Shaping a nanobody against tRNA pseudouridine synthase A

An aspartate in a loop of tRNA pseudouridine synthase A, an RNA-modifying enzyme from Bacillota, places a negative charge amid the loops and short stretches of strand that make up this binding site. All structures and changes in binding described here are predicted by computation, and none is measured in an experiment.

The target: MRNILLTLSYKGTRYHGSQVQKNALSVTQVVQDAIQAVYHQRYDIKGCSRTDAGVHANMYCLNFRTESPMPVRKIPLALNAHLPGDISVYRAQQVPDDFHARYSCSEKEYVYKLLDTRFGSPFYEELSYVRGFGLNADDLHRQAQQLVGTHDFRAFCSQKTDQQNTTRTVSHFSVQRCGDLVTFTVRADGFLYNMVRIMVGTLIGLGTGTVHHRIDTILNSGDRSLAGHTAPARGLYLNRVFYPDIRP

The starting nanobody: QVQLVESGGGSVQAGGSLRLSCAASGYTSRIRVMGWFRQAPGKEREGVAALKVVNGFTYYADSVKGRFTVSLDNAKNTVYLQMNSLKPEDTALYYCAAGRGAFNGEFVPEAFSYWGQGTQVTVSA

Computed backbone of the complex, before any changes:
């Protein structure tokens, strides 16, 4: 019995998230079908994260256990022959028997892409949030530092939960501009439902004057209504997943 | 490899206190969470308390909040569970556990890679 870790990328535009759903196409269902086509059986697939409908991934990790002797180096090519062009497996590796793609994860990194232009972008409309806000990225970067550290992030979550489950540690938050592209990068030990999209929507709102409170005030309030709107899924990328002893 | 060794179990009357210790040895630099589970006869193993190594933030099961305190001595690589106001329903085999992944309050055994042998705590009425 071998524990196999797959590392893959996908454009999320036509998918209703990563998790299998009864009446909707999901990334995991498509990957499961490719696995069945190659191995002639289904496996219990452990995904690193749940990504929402329309969210992309540069690095998505999943693992499954198999008795198949297929050489690890051949697995990506075999699977990609059965995957559509918007999903690509680019690495497979054997991992320890106790490895779990979700629970062995020490940190995740998301990137949010905003194309800050009042003109359209036919190449990037599905790959970024295209809107001419006129943001000052350096100013938003300075404000975003209030999100770094260990906080109760209940104000940046779409669902109520108990206090103990809403504390997270953000190790990095940057906002950088290159031309019209504003890139938000955030790394944390975990994220609440819609957390990154709400953080980005809040920063946008601070930049446009539609959010009226400092980030530290919003954090201390625990009140979702003080934060900004949930930024669109099409700008969000699961960018990196970190494991202590594994490089995906 | 990491080894976890529990100590401090024993028998006590209801209302009493016990302090459990768990010493970690071996390659401990990658441990991100340490904590305690317990298992009573005929019941499933359940989470009790845990702490994040990087910042000391703590999590507790609802049944022990206000009575139990988890703490870490970094110099000794030792996690403690101070158990006060003990009740007969706290009777169980207590396991130390350590994990290398992020911990956000979900007491799932799969999140913990290393386990001790357990120490018995018995609380008499």
């Amino acid at each position: 019995m071998r524990n196999i870790l797959l590392t893959l990328s996908y454009k999320g535009t036509r998918y209703h998230g990563s998790q299998v759903q009864k009446n909707a196409l999901s990334v995991t269902q498509v990957v499961q079908d490719a696995i069945q086509a190659v191995y002639h059986q289904r496996y219990d697939i452990k995904g690193c994260s749940r990504t929402d409908a329309g969210v992309h991934a540069n690095m998505y990790c999943l693992n499954f256990r198999t008795e198949s002797p297929m050489p690890v180096r051949k697995i990506p090519l075999a699977l990609n022959a059965h995957l559509p062009g918007d999903i690509s497996v680019y690495r497979a590796q054997q991992v320890p028997d106790d490895f779990h793609a979700r629970y062995s994860c020490s940190e995740k990194e998301y990137v949010y892409k905003l194309l800050d232009t009042r003109f359209g972008s036919p190449f990037y409309e599905e790959l970024s949030y295209v809107r001419g806000f006129g943001l000052n990225a350096d100013d938003l970067h300075r404000q975003a530092q209030q999100l770094v550290g260990t906080h109760d992030f209940r104000a940046f979550c779409s669902q109520k939960t108990d206090q103990q489950n809403t504390t997270r540690t953000v190790s990095h938050f940057s906002v950088q501009r290159c031309g019209d592209l504003v890139t938000f990068t955030v790394r944390a030990d975990g994220f609440l439902y819609n957390m990154v999209r709400i953080m980005v929507g809040t920063l946008i709102g601070l930049g446009t004057g539609t959010v009226h409170h400092r980030i530290d005030t919003i954090l201390n309030s625990g009140d979702r209504s003080l934060a900004g709107h949930t930024a669109p899924a099409r700008g969000l990328y699961l960018n990196r997943v970190f494991y202590p002893d594994i490089r995906p | 490899q990491v080894q976890l060794v529990e100590s401090g179990g024993g028998s006590v009357q209801a209302g009493g206190s016990l302090r459990l210790s768990c010493a970690a040895s071996g390659y401990t630099s990658r441990i991100r969470v340490m904590g305690w589970f317990r298992q009573a006869p005929g019941k499933e193993r359940e989470g009790v308390a845990a702490l994040k190594v990087v910042n000391g933030f703590t999590y507790y099961a609802d049944s022990v909040k206000g009575r139990f305190t988890v703490s870490l001595d970094n110099a000794k690589n030792t996690v403690y569970l101070q158990m006060n106001s003990l009740k007969p329903e706290d009777t169980a085999l207590y396991y130390c556990a350590a994990g290398r992944g992020a911990f956000n309050g979900e007491f799932v055994p799969e999140a913990f890679s290393y386990w001790g042998q357990g120490t018995q705590v018995t609380v008499s009425a």

Residues are numbered sequentially along each chain, without an antibody scheme. Initially, the binder's Lys52 forms a salt bridge with that aspartate, Asp189, and its Arg30 and Arg100 pair with target Asp245. Its CDR3 loop also lies against target Cys105 and Tyr103. Each round makes replacements in the template, the best design so far.

What happens in round 1, when the binder changes Val54 to Leu, Phe57 to Ile and Asn104 to Phe? The modelled interaction gets stronger, and this becomes the template. In CDR3, Asn104 touches target Arg168 and hydrogen-bonds to the backbone of Asp189. Phenylalanine gives up that bond but lies across target Arg168, Asp189 and Gly190, suggesting that broad coverage suits this patch. In CDR2, Ile57 holds target Thr167 more loosely than Phe57 does, and position 54 has no steady partner before or after. No single replacement can take the credit.

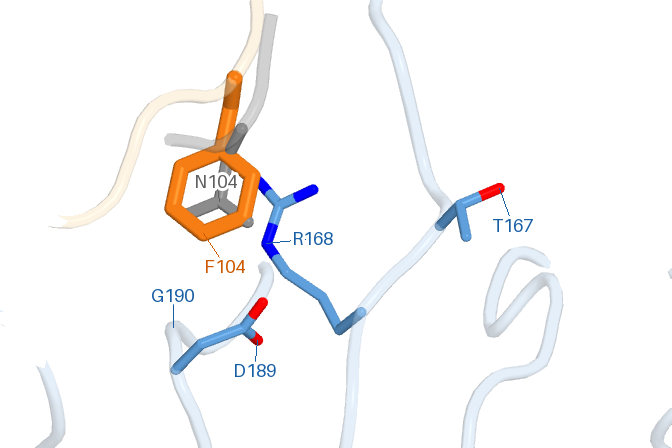
Binder Asn104 to Phe, with the old side chain gray, the new one orange, and target Thr167, Arg168, Asp189 and Gly190 blue. Throughout, dashed lines are the polar contacts of just the one model drawn; the text goes by what most predictions agree on, which may be fewer bonds.

How do the binder replacements Ile57 to Ser and Ser113 to Gly fare in round 2? They weaken the modelled interaction, so the template stays. Ile57 grazes target Thr150 and Thr167, whereas the smaller serine keeps neither contact. Binder position 113 brushes target Asp98 either way, making the loss at 57 the likelier cause.

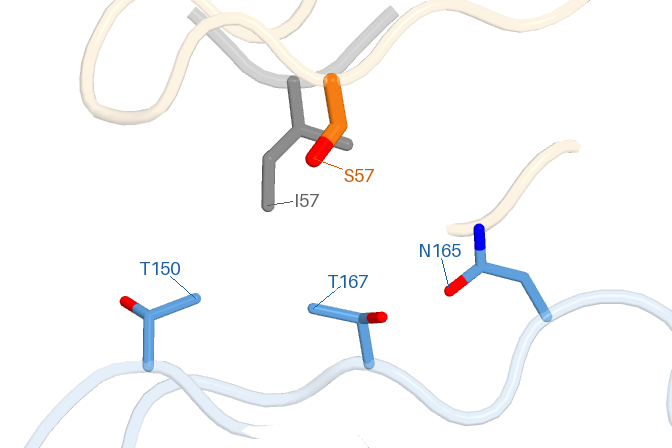
Binder Ile57 to Ser, beside target Thr150, Asn165 and Thr167.

What follows from changing binder Asn55 to Gln and Ala111 to Tyr in round 3? The modelled interaction is about the same, and neither is kept. Gln55 adds a faint contact with target Asp189 to those with Thr150 and Thr169, and the backbone of binder Phe104 gains a hydrogen bond to target Asn165. Tyrosine at 111 rests on target Tyr103 as alanine does, so extra bulk seems tolerated there.

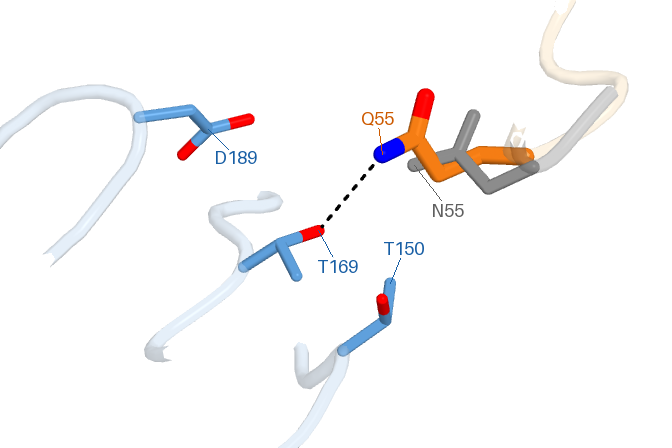
Binder Asn55 to Gln, near target Thr150, Thr169 and Asp189.

Where does round 4 lead, with binder Ile57 to Asp, Tyr59 to Arg and Glu110 to Asp? The modelled interaction becomes far weaker, and the variant is dropped. In the template, these positions meet target Thr150 and Thr167, Asn165, and Tyr103, respectively. New charges may suit the uncharged patch opposite CDR2 poorly, but the variant cannot be placed reliably enough to tell.

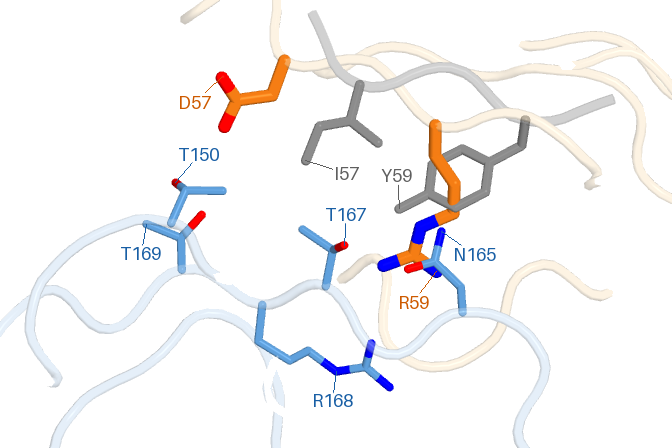
Binder Tyr59 to Arg and Ile57 to Asp, with target Thr150, Asn165, Thr167, Arg168 and Thr169.

What about binder Asn55 to Arg and Gly101 to Ser in round 5? A much weaker modelled interaction leaves the template unchanged. Gly101 skims the target from Tyr103 to Ser106, where there may be no room for a side chain. With no dependable structure for the variant, arginine near target Thr150 and Thr169 remains another possible cause.

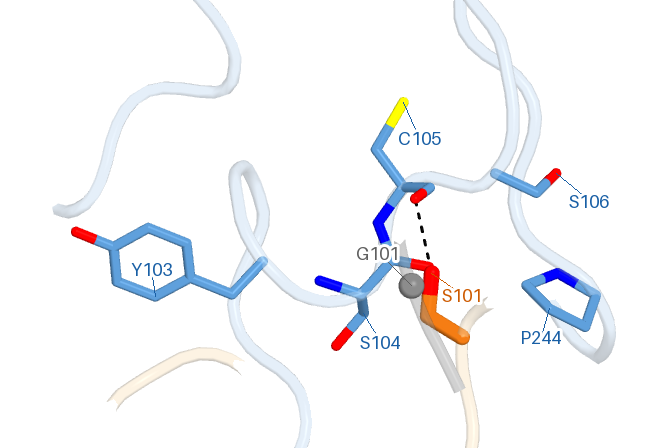
Binder Gly101 to Ser, alongside target Tyr103, Ser104, Cys105, Ser106 and Pro244.

How does the binder respond in round 6 to Tyr59 to His, Val108 to Ile and Ala111 to Ser? Its modelled interaction weakens sharply, and all are discarded. The template's Tyr59 leans on target Asn165, while its Val108 and Ala111 offer nonpolar surfaces to target Tyr103. Modest changes may disturb both patches together, though the new contacts are uncertain.

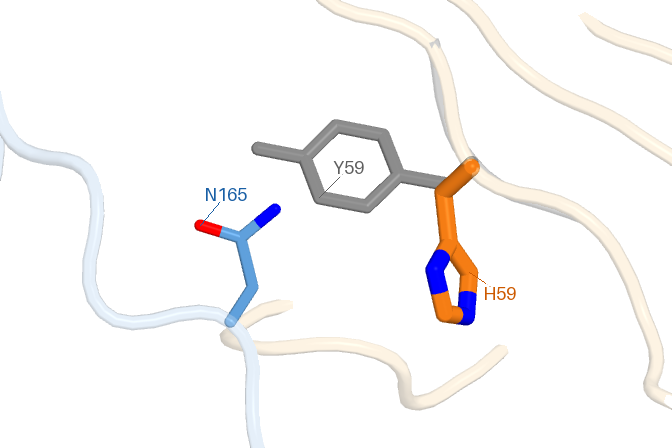
Binder Tyr59 to His, laid onto the template's pose near target Asn165.

What comes of binder Ile57 to Leu, Tyr59 to Asp and Val108 to Ala in round 7? The modelled interaction is far weaker, so the template stands. No trustworthy arrangement emerges. Removing the ring beside target Asn165 and trimming the valine against target Tyr103 plausibly cost contact, and leucine's effect cannot be separated from theirs.

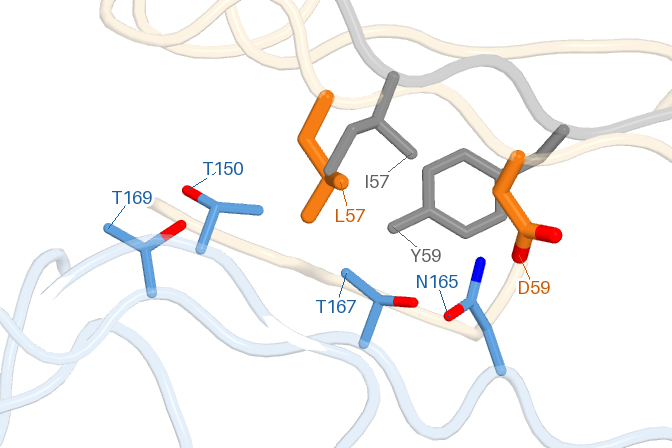
Binder Ile57 to Leu and Tyr59 to Asp, with target Thr150, Asn165, Thr167 and Thr169.

What do binder Gly101 to Val, Phe104 to Leu and Ala111 to Leu do in round 8? They greatly weaken the modelled interaction and are not kept. The binder's placement is unresolved, but valine could crowd the target around Cys105, and leucine lacks the flat ring that covers target Arg168. Bulk at 111 is less suspect, given round 3.

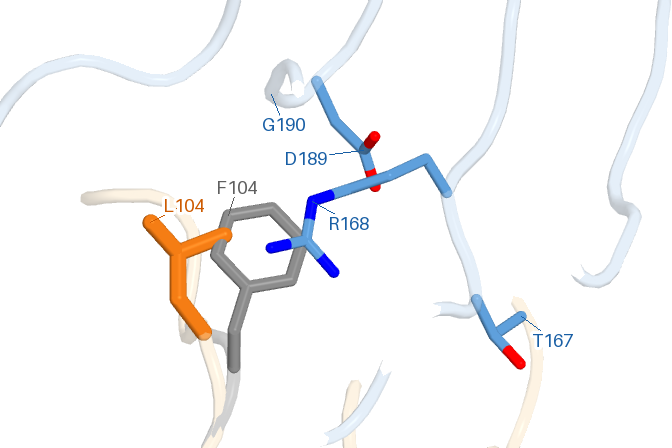
Binder Phe104 to Leu, overlaid on the template's pose with target Thr167, Arg168, Asp189 and Gly190.

How does round 9 turn out, with binder Ala102 to Phe and Ala111 to Gly? The modelled interaction gets much weaker, and the template is retained. Ala102 forms a backbone hydrogen bond with target Cys105 while nestling against Ser106 and Asp189. A large ring might force those backbones apart, and glycine removes the methyl group beside target Tyr103. Neither idea can be checked without a reliable structure.

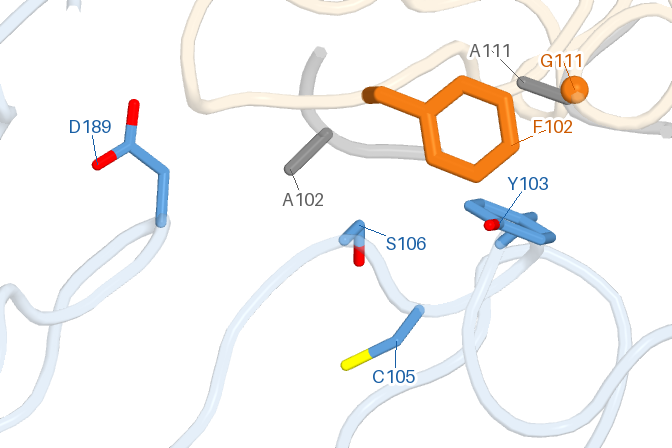
Binder Ala102 to Phe and Ala111 to Gly, laid onto the template's pose with target Tyr103, Cys105, Ser106 and Asp189.

What results in round 10 from binder Arg30 to Asp, Arg32 to Leu and Phe104 to Gly? This set makes the modelled interaction far weaker and is dropped. Aspartate would put a like charge near target Asp245, the partner of Arg30, and glycine removes the ring over target Arg168. Binder Arg32 has only glancing contacts to lose. The variant's own geometry is uncertain.

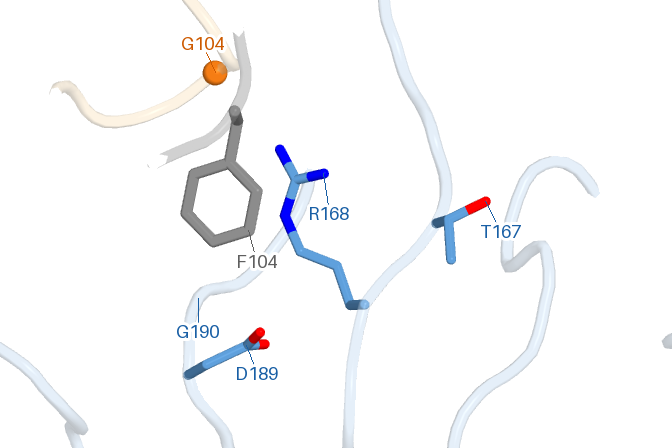
Binder Phe104 to Gly, superimposed on the template's pose with target Thr167, Arg168, Asp189 and Gly190.

What is the effect of binder Arg30 to Val and Lys52 to Tyr in round 11? The modelled interaction gets far stronger, giving a new template. In CDR1, Val30 loses the salt bridge to target Asp245 but stays against Pro244. In CDR2, Tyr52 exchanges the salt bridge to target Asp189 for a hydrogen bond and close packing. Binder Leu54 now settles on target Thr169 and Asp189, and binder Arg32 on target Pro244. A snug fit may be worth more here than charge pairs, which compete with water, although the two replacements are not tested apart.

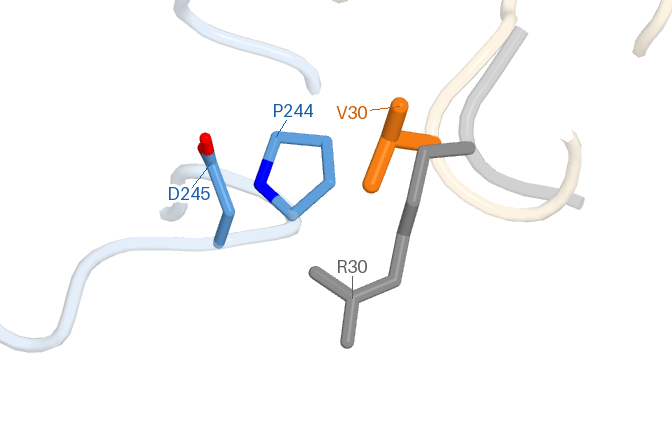
Binder Arg30 to Val, beside target Pro244 and Asp245.

How do binder Ile57 to Leu, Tyr59 to Arg and Ser113 to Arg compare in round 12? The modelled interaction is much weaker, and none carries forward. In this template, Ile57 sits against target Thr167, Ser113 against target Asp98, and Tyr59 just reaches target Asn165. Long, charged arginines may fit poorly, even near an aspartate, but no clear placement supports that guess.

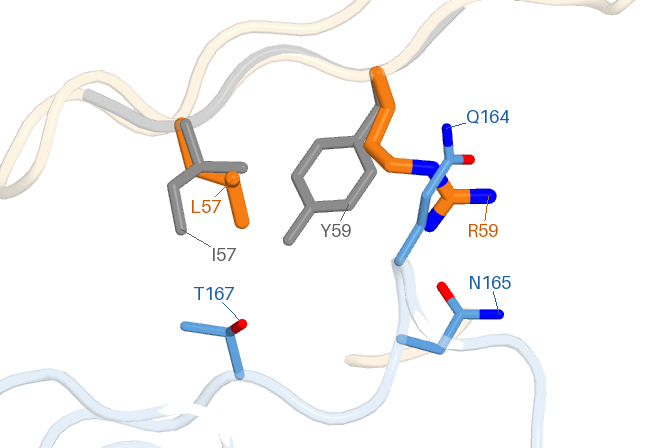
Binder Ile57 to Leu and Tyr59 to Arg, laid onto the template's pose with target Gln164, Asn165 and Thr167.

What does round 13 bring, with binder Thr28 to Ile, Glu106 to Asp and Pro109 to Leu? The modelled interaction strengthens, and all enter the template. The shorter Asp106 loses glutamate's salt bridge to target Arg102 and hydrogen bond to target Tyr103, while binder Arg100 loses its packing against target Asp245. Positions 28 and 109 have no steady target partner in either form. The contacts do not explain this gain.

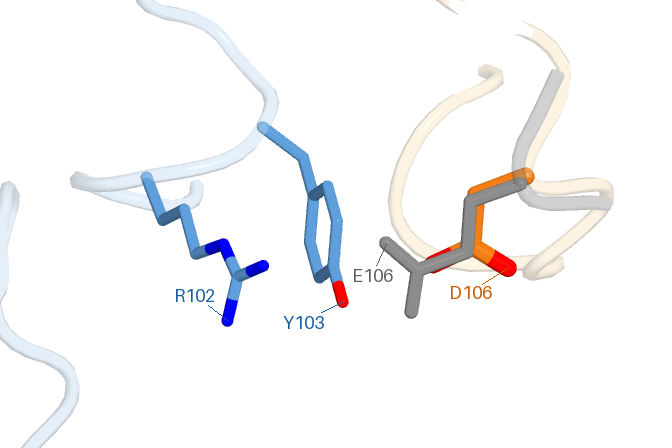
Binder Glu106 to Asp, near target Arg102 and Tyr103.

What happens with binder Tyr27 to Leu and Phe104 to Asp in round 14? The modelled interaction gets weaker, so the template stays. Position 27 makes no lasting target contact either way. Asp104 keeps the template's backbone hydrogen bond to target Asn165 but loses the contacts with Arg168, Asp189 and Gly190, and binder Tyr59 slips off target Asn165. The missing ring is the likeliest cause.

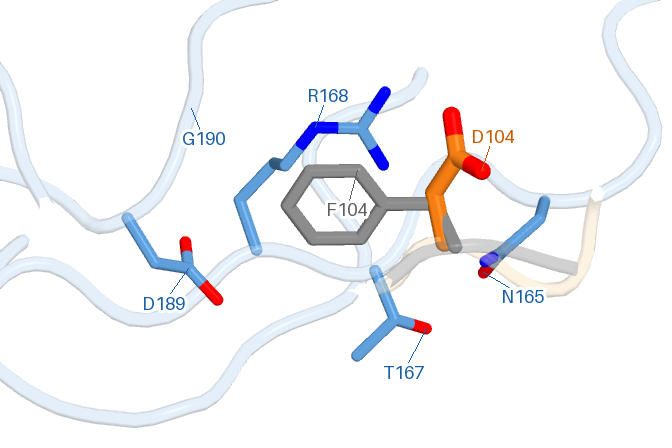
Binder Phe104 to Asp, with target Asn165, Thr167, Arg168, Asp189 and Gly190.

The best design combines rounds 1, 11 and 13, and its modelled interaction is far stronger than the starting one: QVQLVESGGGSVQAGGSLRLSCAASGYISVIRVMGWFRQAPGKEREGVAALYVLNGITYYADSVKGRFTVSLDNAKNTVYLQMNSLKPEDTALYYCAAGRGAFFGDFVLEAFSYWGQGTQVTVSA

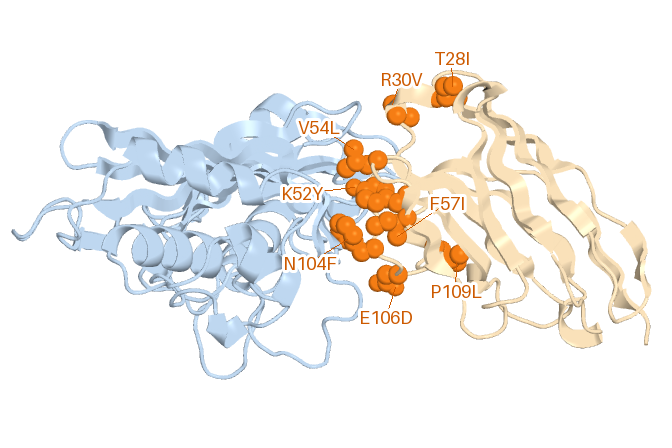
The whole final complex, with the target pale blue, the binder pale orange and side chains that differ from the start as orange spheres.

The predictions favor a binder that surrounds target Asp189 with uncharged, close-fitting side chains: a hydrogen-bonding tyrosine at 52, leucine at 54 and an aromatic ring at 104. They also favor small residues, Gly101 and Ala102, where the binder's backbone meets target Cys105. Around this center, binder Ile57 and Tyr59 cover target Thr167 and Asn165, and binder Val108, Glu110 and Ala111 gather on target Tyr103. Binder Val30 and Arg32 rest on target Pro244, while binder Arg100 bridges target Asp98 and Asp245.

The predictions disfavor enlarging binder positions 101 or 102, removing the ring at 104, replacing Tyr59, making 57 small and polar, or putting an acid at 30. Each of these lessons is an inference from replacements made in combination.